# Substitutions in a minibinder against a bacterial HEPN domain protein

The binder covered a mostly helical face of a bacterial HEPN domain-containing protein, where two tryptophans, a phenylalanine and several leucines lay among charged and polar side chains. The binder, 66 residues long, rested two helices on this surface. Nothing was measured in a lab: every structure was predicted, and each effect was judged from the computed interface.

Target sequence: MDNRSSLWLKQAQGENKWAKDAFGSGNWALVCFLCQQTSEKALKAIAFSMGVTQVRSHSTFEIAESLGINGELADASRILDQYYMTTRYPDALPGGVPCEMFVKSQAEEALRLAELFLLRARAELDDG

Starting binder: NPYGLSPRAQANFAAHRLIEFLLELRSSSLEAAFDSGDEADDRRAEQIHDRSRAILGAVLEELRKR

Computed backbone of the complex, before any changes:
């Protein structure tokens, strides 16, 4: 059993709970940021379960690509990576600040996408 | 106030920065625990995670009151 991959999955699951707490509080930008982080950690768990020794990228797309992950998850990673920058830096948006420019429907989608990565990570760790 | 933020927006921005710091702290503690190979460090990383969630909850609750 790969203890490192299990710990990273636990971290992703915990960050997902934080995303849900943020959703309940109406912090849509924070939800989107935490969902990108959840997915990044889920992908790290998968990578470590496959014997990768280091993962230093913050890009879910780069990690997923390196693992040969395609389809819906690859598309999800492209969406989530956009949130990494736009939720962190007010000047990455054309006019407003993140807490004012993100909407509930974006947070709802981000939560759905993060769950896809968590499901994949649970499946991979159970198989490994 | 470099972005002309309302008081609520300033608090949310600061909370986001705190959360980023907590996430980096947890990631660093997890990597250190793996590098050491010590199960006590693994448990410590889990404890940091759980306590960070409690801190997030308190921050979000305080922001809701404002």
């Amino acid at each position: 059993m790969d203890n490192r991959s299990s710990l990273w999955l636990k971290q992703a699951q915990g960050e997902n709970k934080w995303a849900k707490d943020a959703f309940g509080s109406g912090n849509w930008a924070l939800v989107c940021f935490l969902c990108q982080q959840t997915s990044e950690k889920a992908l790290k768990a998968i990578a470590f379960s496959m014997g990768v020794t280091q993962v230093r990228s913050h890009s879910t797309f780069e990690i997923a690509e390196s693992l040969g992950i395609n389809g819906e998850l690859a598309d999800a990673s492209r969406i989530l990576d956009q949130y990494y920058m736009t939720t962190r830096y007010p000047d990455a948006l054309p006019g407003g600040v993140p807490c004012e420019m993100f909407v509930k429907s974006q947070a709802e989608e981000a939560l759905r996408l993060a769950e896809l990565f968590l499901l994949r990570a649970r499946a991979e760790l159970d198989d490994g | 106030n470099p972005y002309g933020l309302s008081p609520r927006a300033q608090a949310n921005f600061a909370a986001h920065r705190l959360i980023e710091f907590l996430l980096e702290l947890r990631s660093s503690s997890l990597e250190a625990a793996f590098d050491s190979g010590d199960e006590a460090d693994d448990r410590r990383a889990e404890q940091i995670h759980d306590r960070s969630r409690a801190i997030l909850g308190a921050v979000l609750e305080e922001l809701r009151k404002r």

Each variant was made from, and compared with, the reference, meaning the best binder up to that point.

## Tyr3Ile/Glu24Tyr/Ser52Ile

The binder's loop residue Tyr3 lay against target Pro90, Glu24 on its first helix grazed target His58, and Ser52 on its second met target Trp18. The variant ranked worse. It could not be placed reliably on the target, and no single substitution could be blamed.

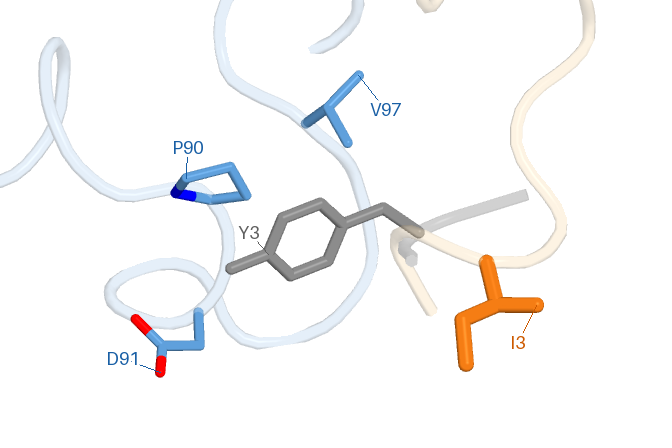
Tyr3Ile overlaid on the reference pose near target Pro90, Asp91 and Val97, with the old side chain gray, the new one orange and target residues blue. Each close-up shows one of several predicted models, with close polar atoms joined by dashes; the discussion ignores those that don't recur across predictions.

## Leu23Ser

Leu23, on the binder's first helix, nestled among target Glu15, Trp18, Phe33 and Gln37. Predicted affinity decreased with serine. No dependable pose emerged, but the loss of nonpolar contact with two aromatic rings may have been costly in this background.

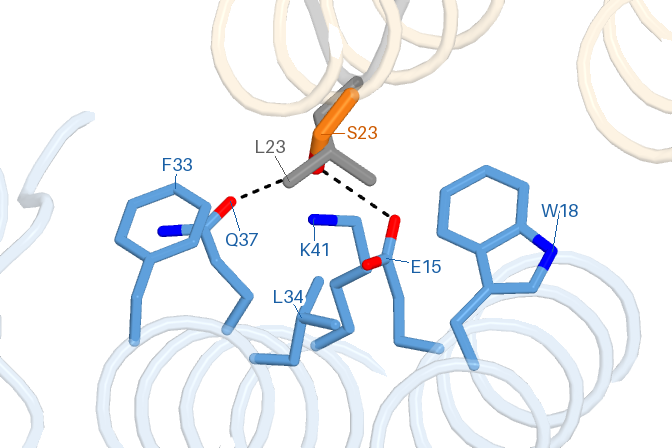
Leu23Ser among target Glu15, Trp18, Phe33 and Gln37.

## Asp42Ile

On the binder's second helix, Asp42 only brushed target Leu7. The ranking held steady. Isoleucine found no lasting partner, which probably left its hydrophobic surface unused.

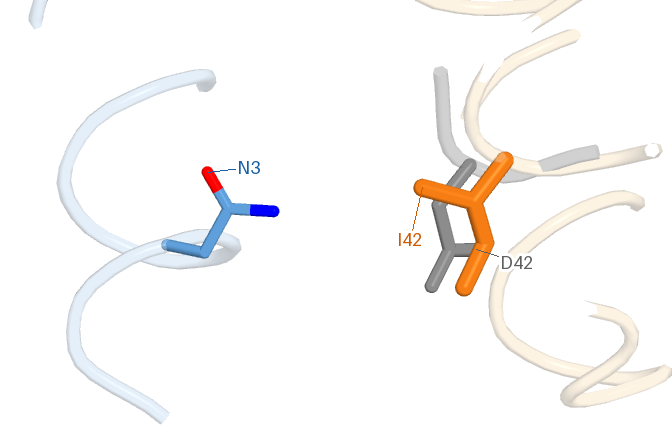
Asp42Ile near target Asn3, with the old binder overlaid on the new pose.

## His49Asn

Binder His49 rested against target Gln11 and Gly14. Asparagine left predicted affinity about the same. It scarcely reached target Gln11, suggesting that the ring was dispensable or that new contacts elsewhere compensated.

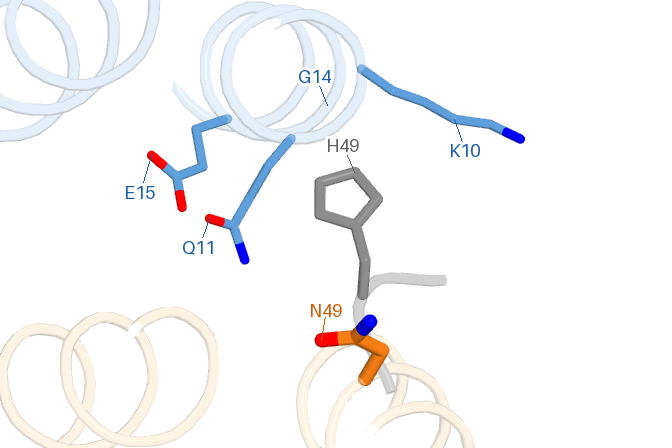
His49Asn beside target Lys10, Gln11, Gly14 and Glu15.

## Ser52Met

Binder Ser52 adjoined target Trp18. Methionine brought neither a predicted gain nor a loss. The longer side chain kept no stable contact, so this position seemed to contribute little.

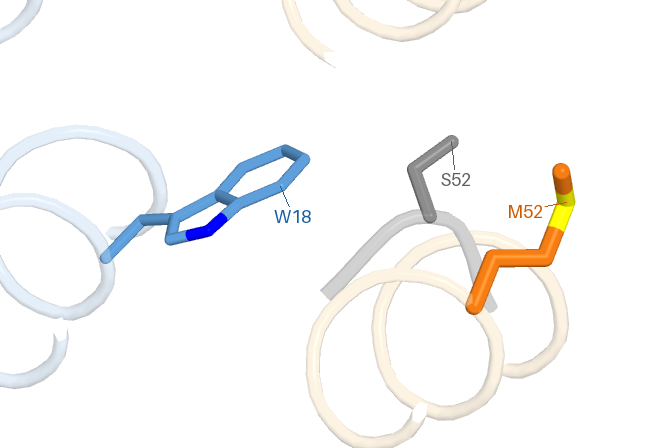
Ser52Met with target Trp18.

## Leu22Tyr/Glu46Asp

Binder Leu22 skimmed target Trp18, and binder Glu46 formed a salt bridge with target Lys10. The pair ranked level with the reference. Neither new residue engaged the target consistently. The shorter aspartate presumably fell short of the lysine, at no evident net cost.

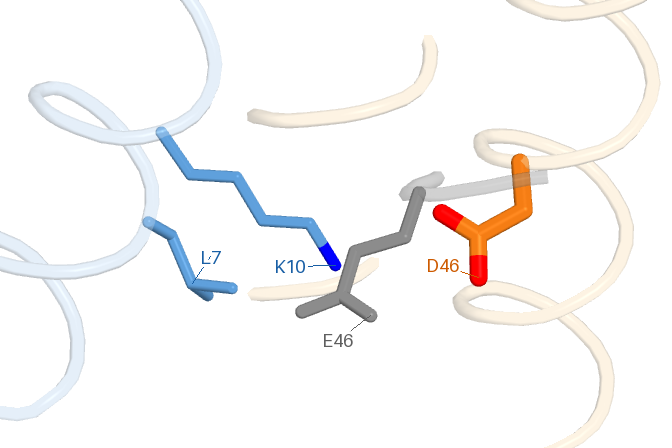
Glu46Asp near target Leu7 and Lys10.

## Leu56Gln

From the binder's second helix, Leu56 leaned on target Trp18. Glutamine produced a predicted loss, leaving the starting design as the reference. The pose was uncertain, though a polar amide plausibly suited the indole ring less than a hydrocarbon did.

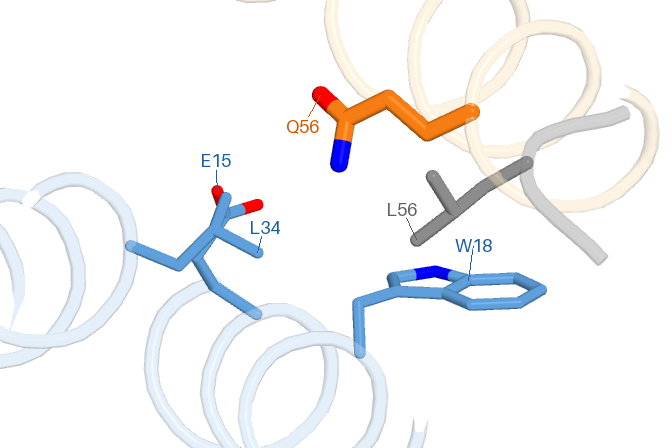
Leu56Gln with target Glu15, Trp18 and Leu34.

## Phe13Leu/Leu23Ser/Arg53Gln

Binder Phe13 touched target Pro90, and binder Leu23 occupied the site lined by target Glu15, Trp18, Phe33 and Gln37. Binder Arg53 lay along target Lys17 and Trp18 and paired with target Asp21. Predicted affinity increased greatly, and this variant became the reference.

Binder Ser23 hydrogen-bonded to target Glu15 and Gln37 and made a backbone hydrogen bond with target Lys41. Binder Gln53 bonded to the backbone of target Gly14 while staying against Trp18, whereas binder Leu13 had no steady partner. The new hydrogen bonds may have seated both helices better. Since Leu23Ser alone had ranked worse, the gain depended on at least one of its companions.

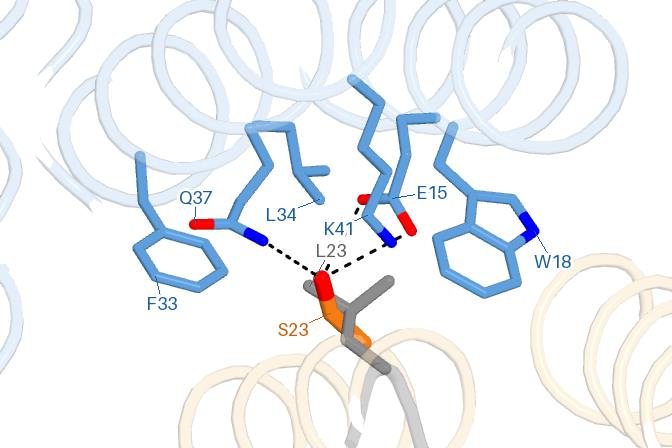
Leu23Ser surrounded by target Glu15, Phe33, Gln37 and Lys41.

## Leu56Ala

Binder Leu56 still bore on target Trp18. Alanine ranked better and was carried forward. Its methyl group kept that contact, while binder Gln53 gained a backbone hydrogen bond with target Trp18 and binder Ser23 a further bond to target Lys41. A smaller, still nonpolar side chain may have let the binder settle closer.

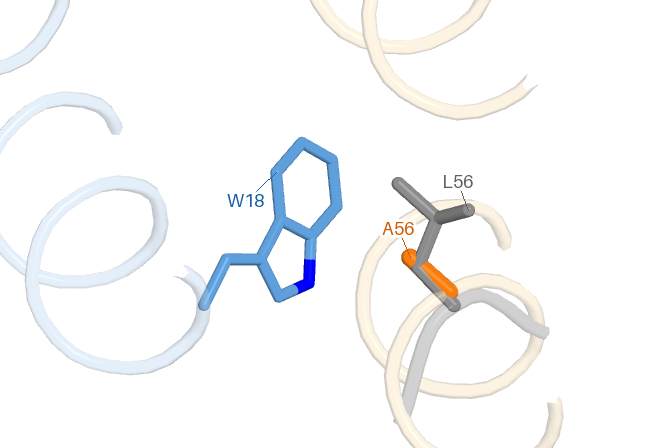
Leu56Ala next to target Trp18.

## Arg26Met/Gln53Leu

Binder Arg26 lay across target Gln11 and Trp18 and formed a salt bridge with target Glu15, although the target's like-charged Lys41 was close. Binder Gln53 bonded to the backbone of target Gly14. The result was a predicted loss. Both replacements preserved packing, but the salt bridge and that hydrogen bond disappeared, and either absence could have mattered.

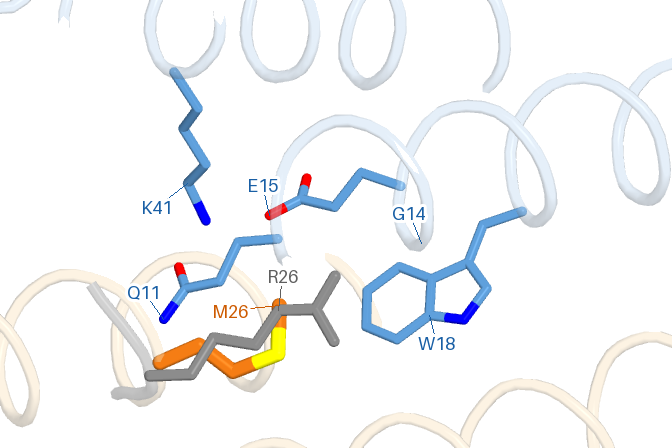
Arg26Met among target Gln11, Glu15, Trp18 and Lys41.

## Ser23Arg

Binder Ser23 was hydrogen-bonded to target Glu15, Gln37 and Lys41. With arginine, predicted affinity decreased. Only the bond to target Gln37 survived, and the new positive charge approached target Arg88, which lost its salt bridge to binder Glu24. Repulsion and a disrupted polar network were the likely causes.

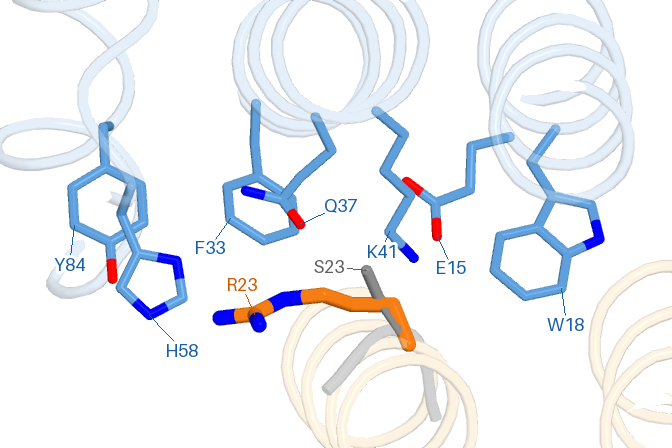
Ser23Arg with target Glu15, Phe33, Gln37 and Lys41.

## Arg17Met/Glu24Met

Binder Arg17 made glancing contact with target Arg88 and Pro90, while binder Glu24 paired with that same arginine. Predicted affinity was essentially unchanged. Binder Met24 settled against target Tyr84, so the salt bridge was apparently either minor or offset by the other changes.

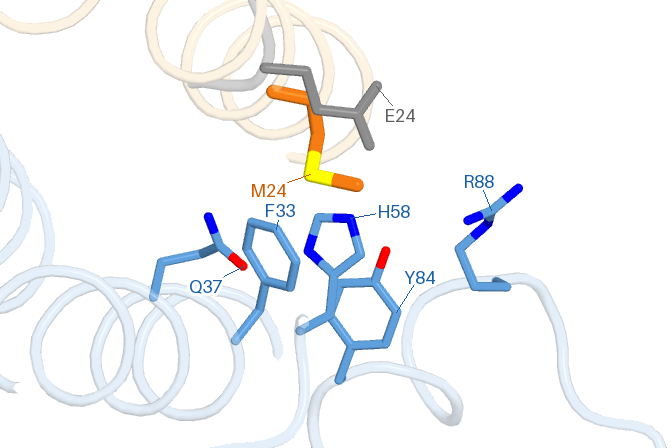
Glu24Met near target His58, Tyr84 and Arg88.

## Arg17Lys/Leu60Gly

Binder Arg17 sat at the fringe by target Arg88 and Pro90, whereas binder Leu60 covered target Trp18, Asp21 and Ala22. This combination ranked worse. Lysine just reached target Asp91, and glycine just reached target Ser25. Leu60Gly was the likelier cause, since it removed packing and glycine tends to destabilize helices, but it was not tested alone.

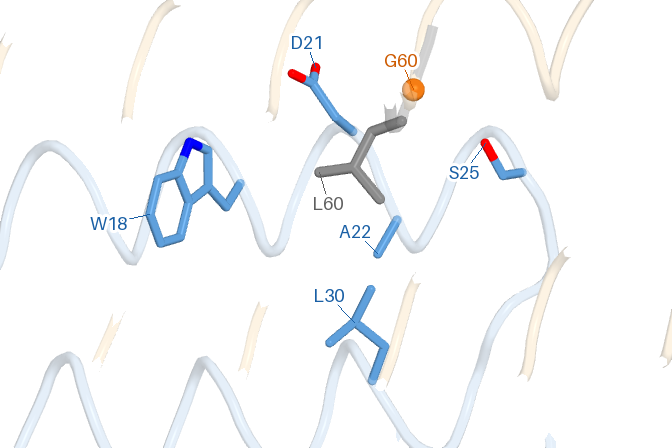
Leu60Gly beside target Trp18, Asp21, Ala22 and Ser25.

## Ile19Ala/Ala56Leu

Binder Ile19 pressed against target Trp18, Leu30 and Leu34, and binder Ala56 met the same tryptophan from the other helix. A predicted gain made this variant the reference. Binder Ala19 only lightly touched the hydrophobic patch, and the restored Leu56 lay on target Trp18.

This design differed from the earlier, lower-ranked Phe13Leu/Leu23Ser/Arg53Gln variant only by Ile19Ala, so alanine was favored when binder Leu56 was present. Bulk at both positions may have crowded the tryptophan, with trimming either one giving relief.

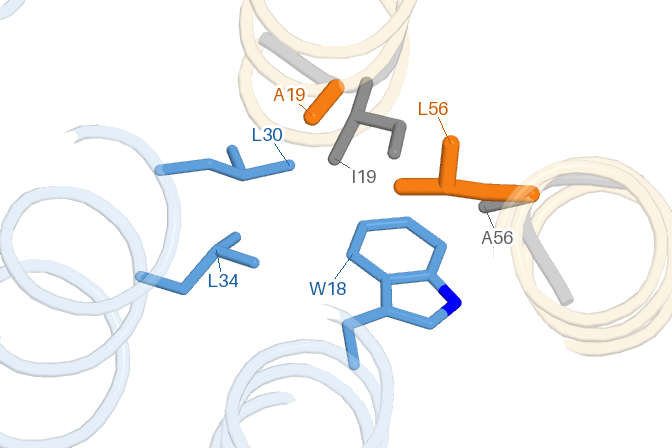
Ile19Ala/Ala56Leu with target Trp18, Leu30 and Leu34.

## Glu31Ile/Gln53Leu

Binder Glu31 touched target Trp8 and formed a salt bridge with target Lys44, while binder Gln53 bonded to the backbone of target Gly14. Predicted affinity decreased sharply. The replacements stayed against their respective tryptophans but could make neither polar link, and binder Asp35 also lost its pairing with target Arg56. These losses probably explained the drop. Gln53Leu had now appeared in two losing variants, though never by itself.

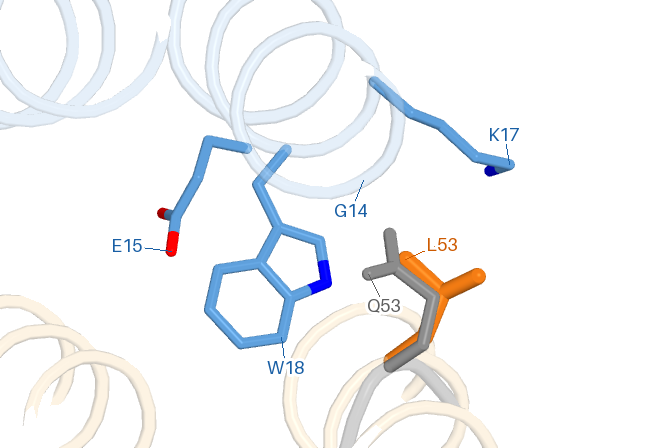
Gln53Leu alongside target Gly14, Lys17 and Trp18.

## Glu24Lys

In this reference, binder Glu24 merely grazed target His58. Reversing its charge made no appreciable difference to the ranking. Lysine held no persistent contact, consistent with a position at the rim of the interface.

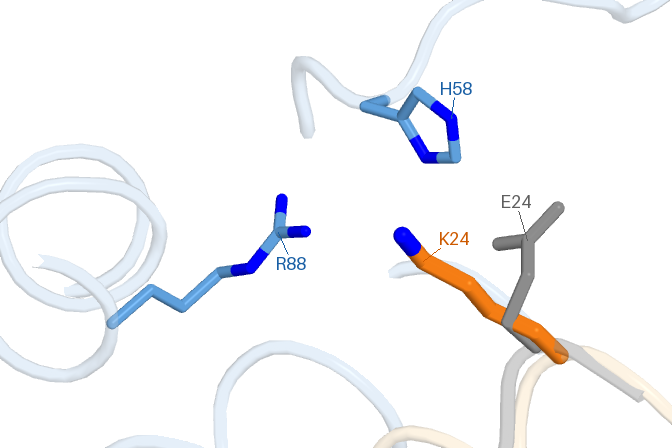
Glu24Lys near target His58 and Arg88.

## Ala19Val

Binder Ala19 sat lightly over target Trp18, Leu30, Phe33 and Leu34. Valine ranked far worse. It made fuller contact with these residues, yet binder Gln53 lost its backbone hydrogen bond with target Trp18. Like isoleucine, β-branched valine may have propped the binder away from the target when binder Leu56 was present, although the contacts did not fully explain so large a loss.

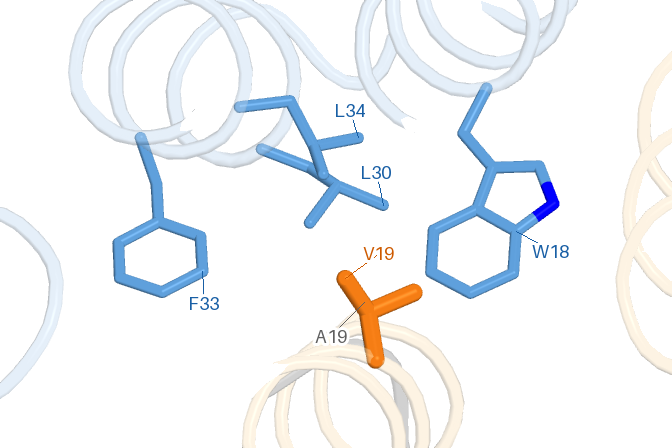
Ala19Val facing target Trp18, Leu30, Phe33 and Leu34.

## Asn12Lys/His49Tyr/Asp50Glu

Binder Asn12 made a backbone hydrogen bond with target Asn27. Binder His49 bonded to the backbone of target Lys10, whose side chain paired with binder Asp50. The variant ranked about even and was not kept. Each replacement preserved its predecessor's interaction, which likely accounted for the tolerance.

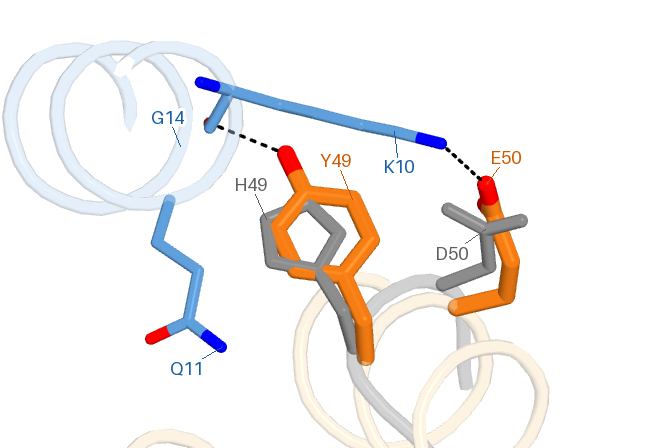
His49Tyr/Asp50Glu beside target Lys10, Gln11 and Gly14.

## The final design

The best design came from the Ile19Ala/Ala56Leu variant and carried Phe13Leu/Ile19Ala/Leu23Ser/Arg53Gln relative to the start. It ranked far better than the starting binder, and its interface was predicted with confidence.

Final binder: NPYGLSPRAQANLAAHRLAEFLSELRSSSLEAAFDSGDEADDRRAEQIHDRSQAILGAVLEELRKR

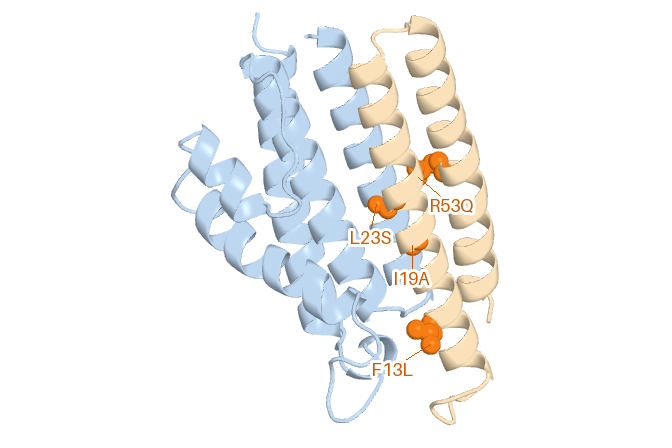
The final complex, with the target pale blue, the binder pale orange and the side chains that differ from the start as orange spheres.

## What the predictions favored

The predictions favored a binder that surrounded target Trp18 with nonpolar side chains without crowding it. Alanine at binder position 19 with leucines at 56 and 60 was the best arrangement tried.

Beside that patch, the preferred binder residues were polar: Ser23 for target Glu15, Gln37 and Lys41, Arg26 for target Glu15, and Gln53 for the backbone of target Gly14. Their support came mostly from combined substitutions, and serine was unfavorable when introduced alone. Binder Leu30, Glu31 and Phe34 covered a second patch around target Trp8, though the leucine and phenylalanine were never varied. Binder positions 24, 42, 49 and 52 each tolerated a single substitution without a predicted gain.

The predictions argued against β-branched residues at binder position 19 alongside Leu56, arginine at 23 and glutamine at 56. Less directly, they disfavored glycine at 60 and exchanging the polar side chains at 26, 31 and 53 for purely hydrophobic ones.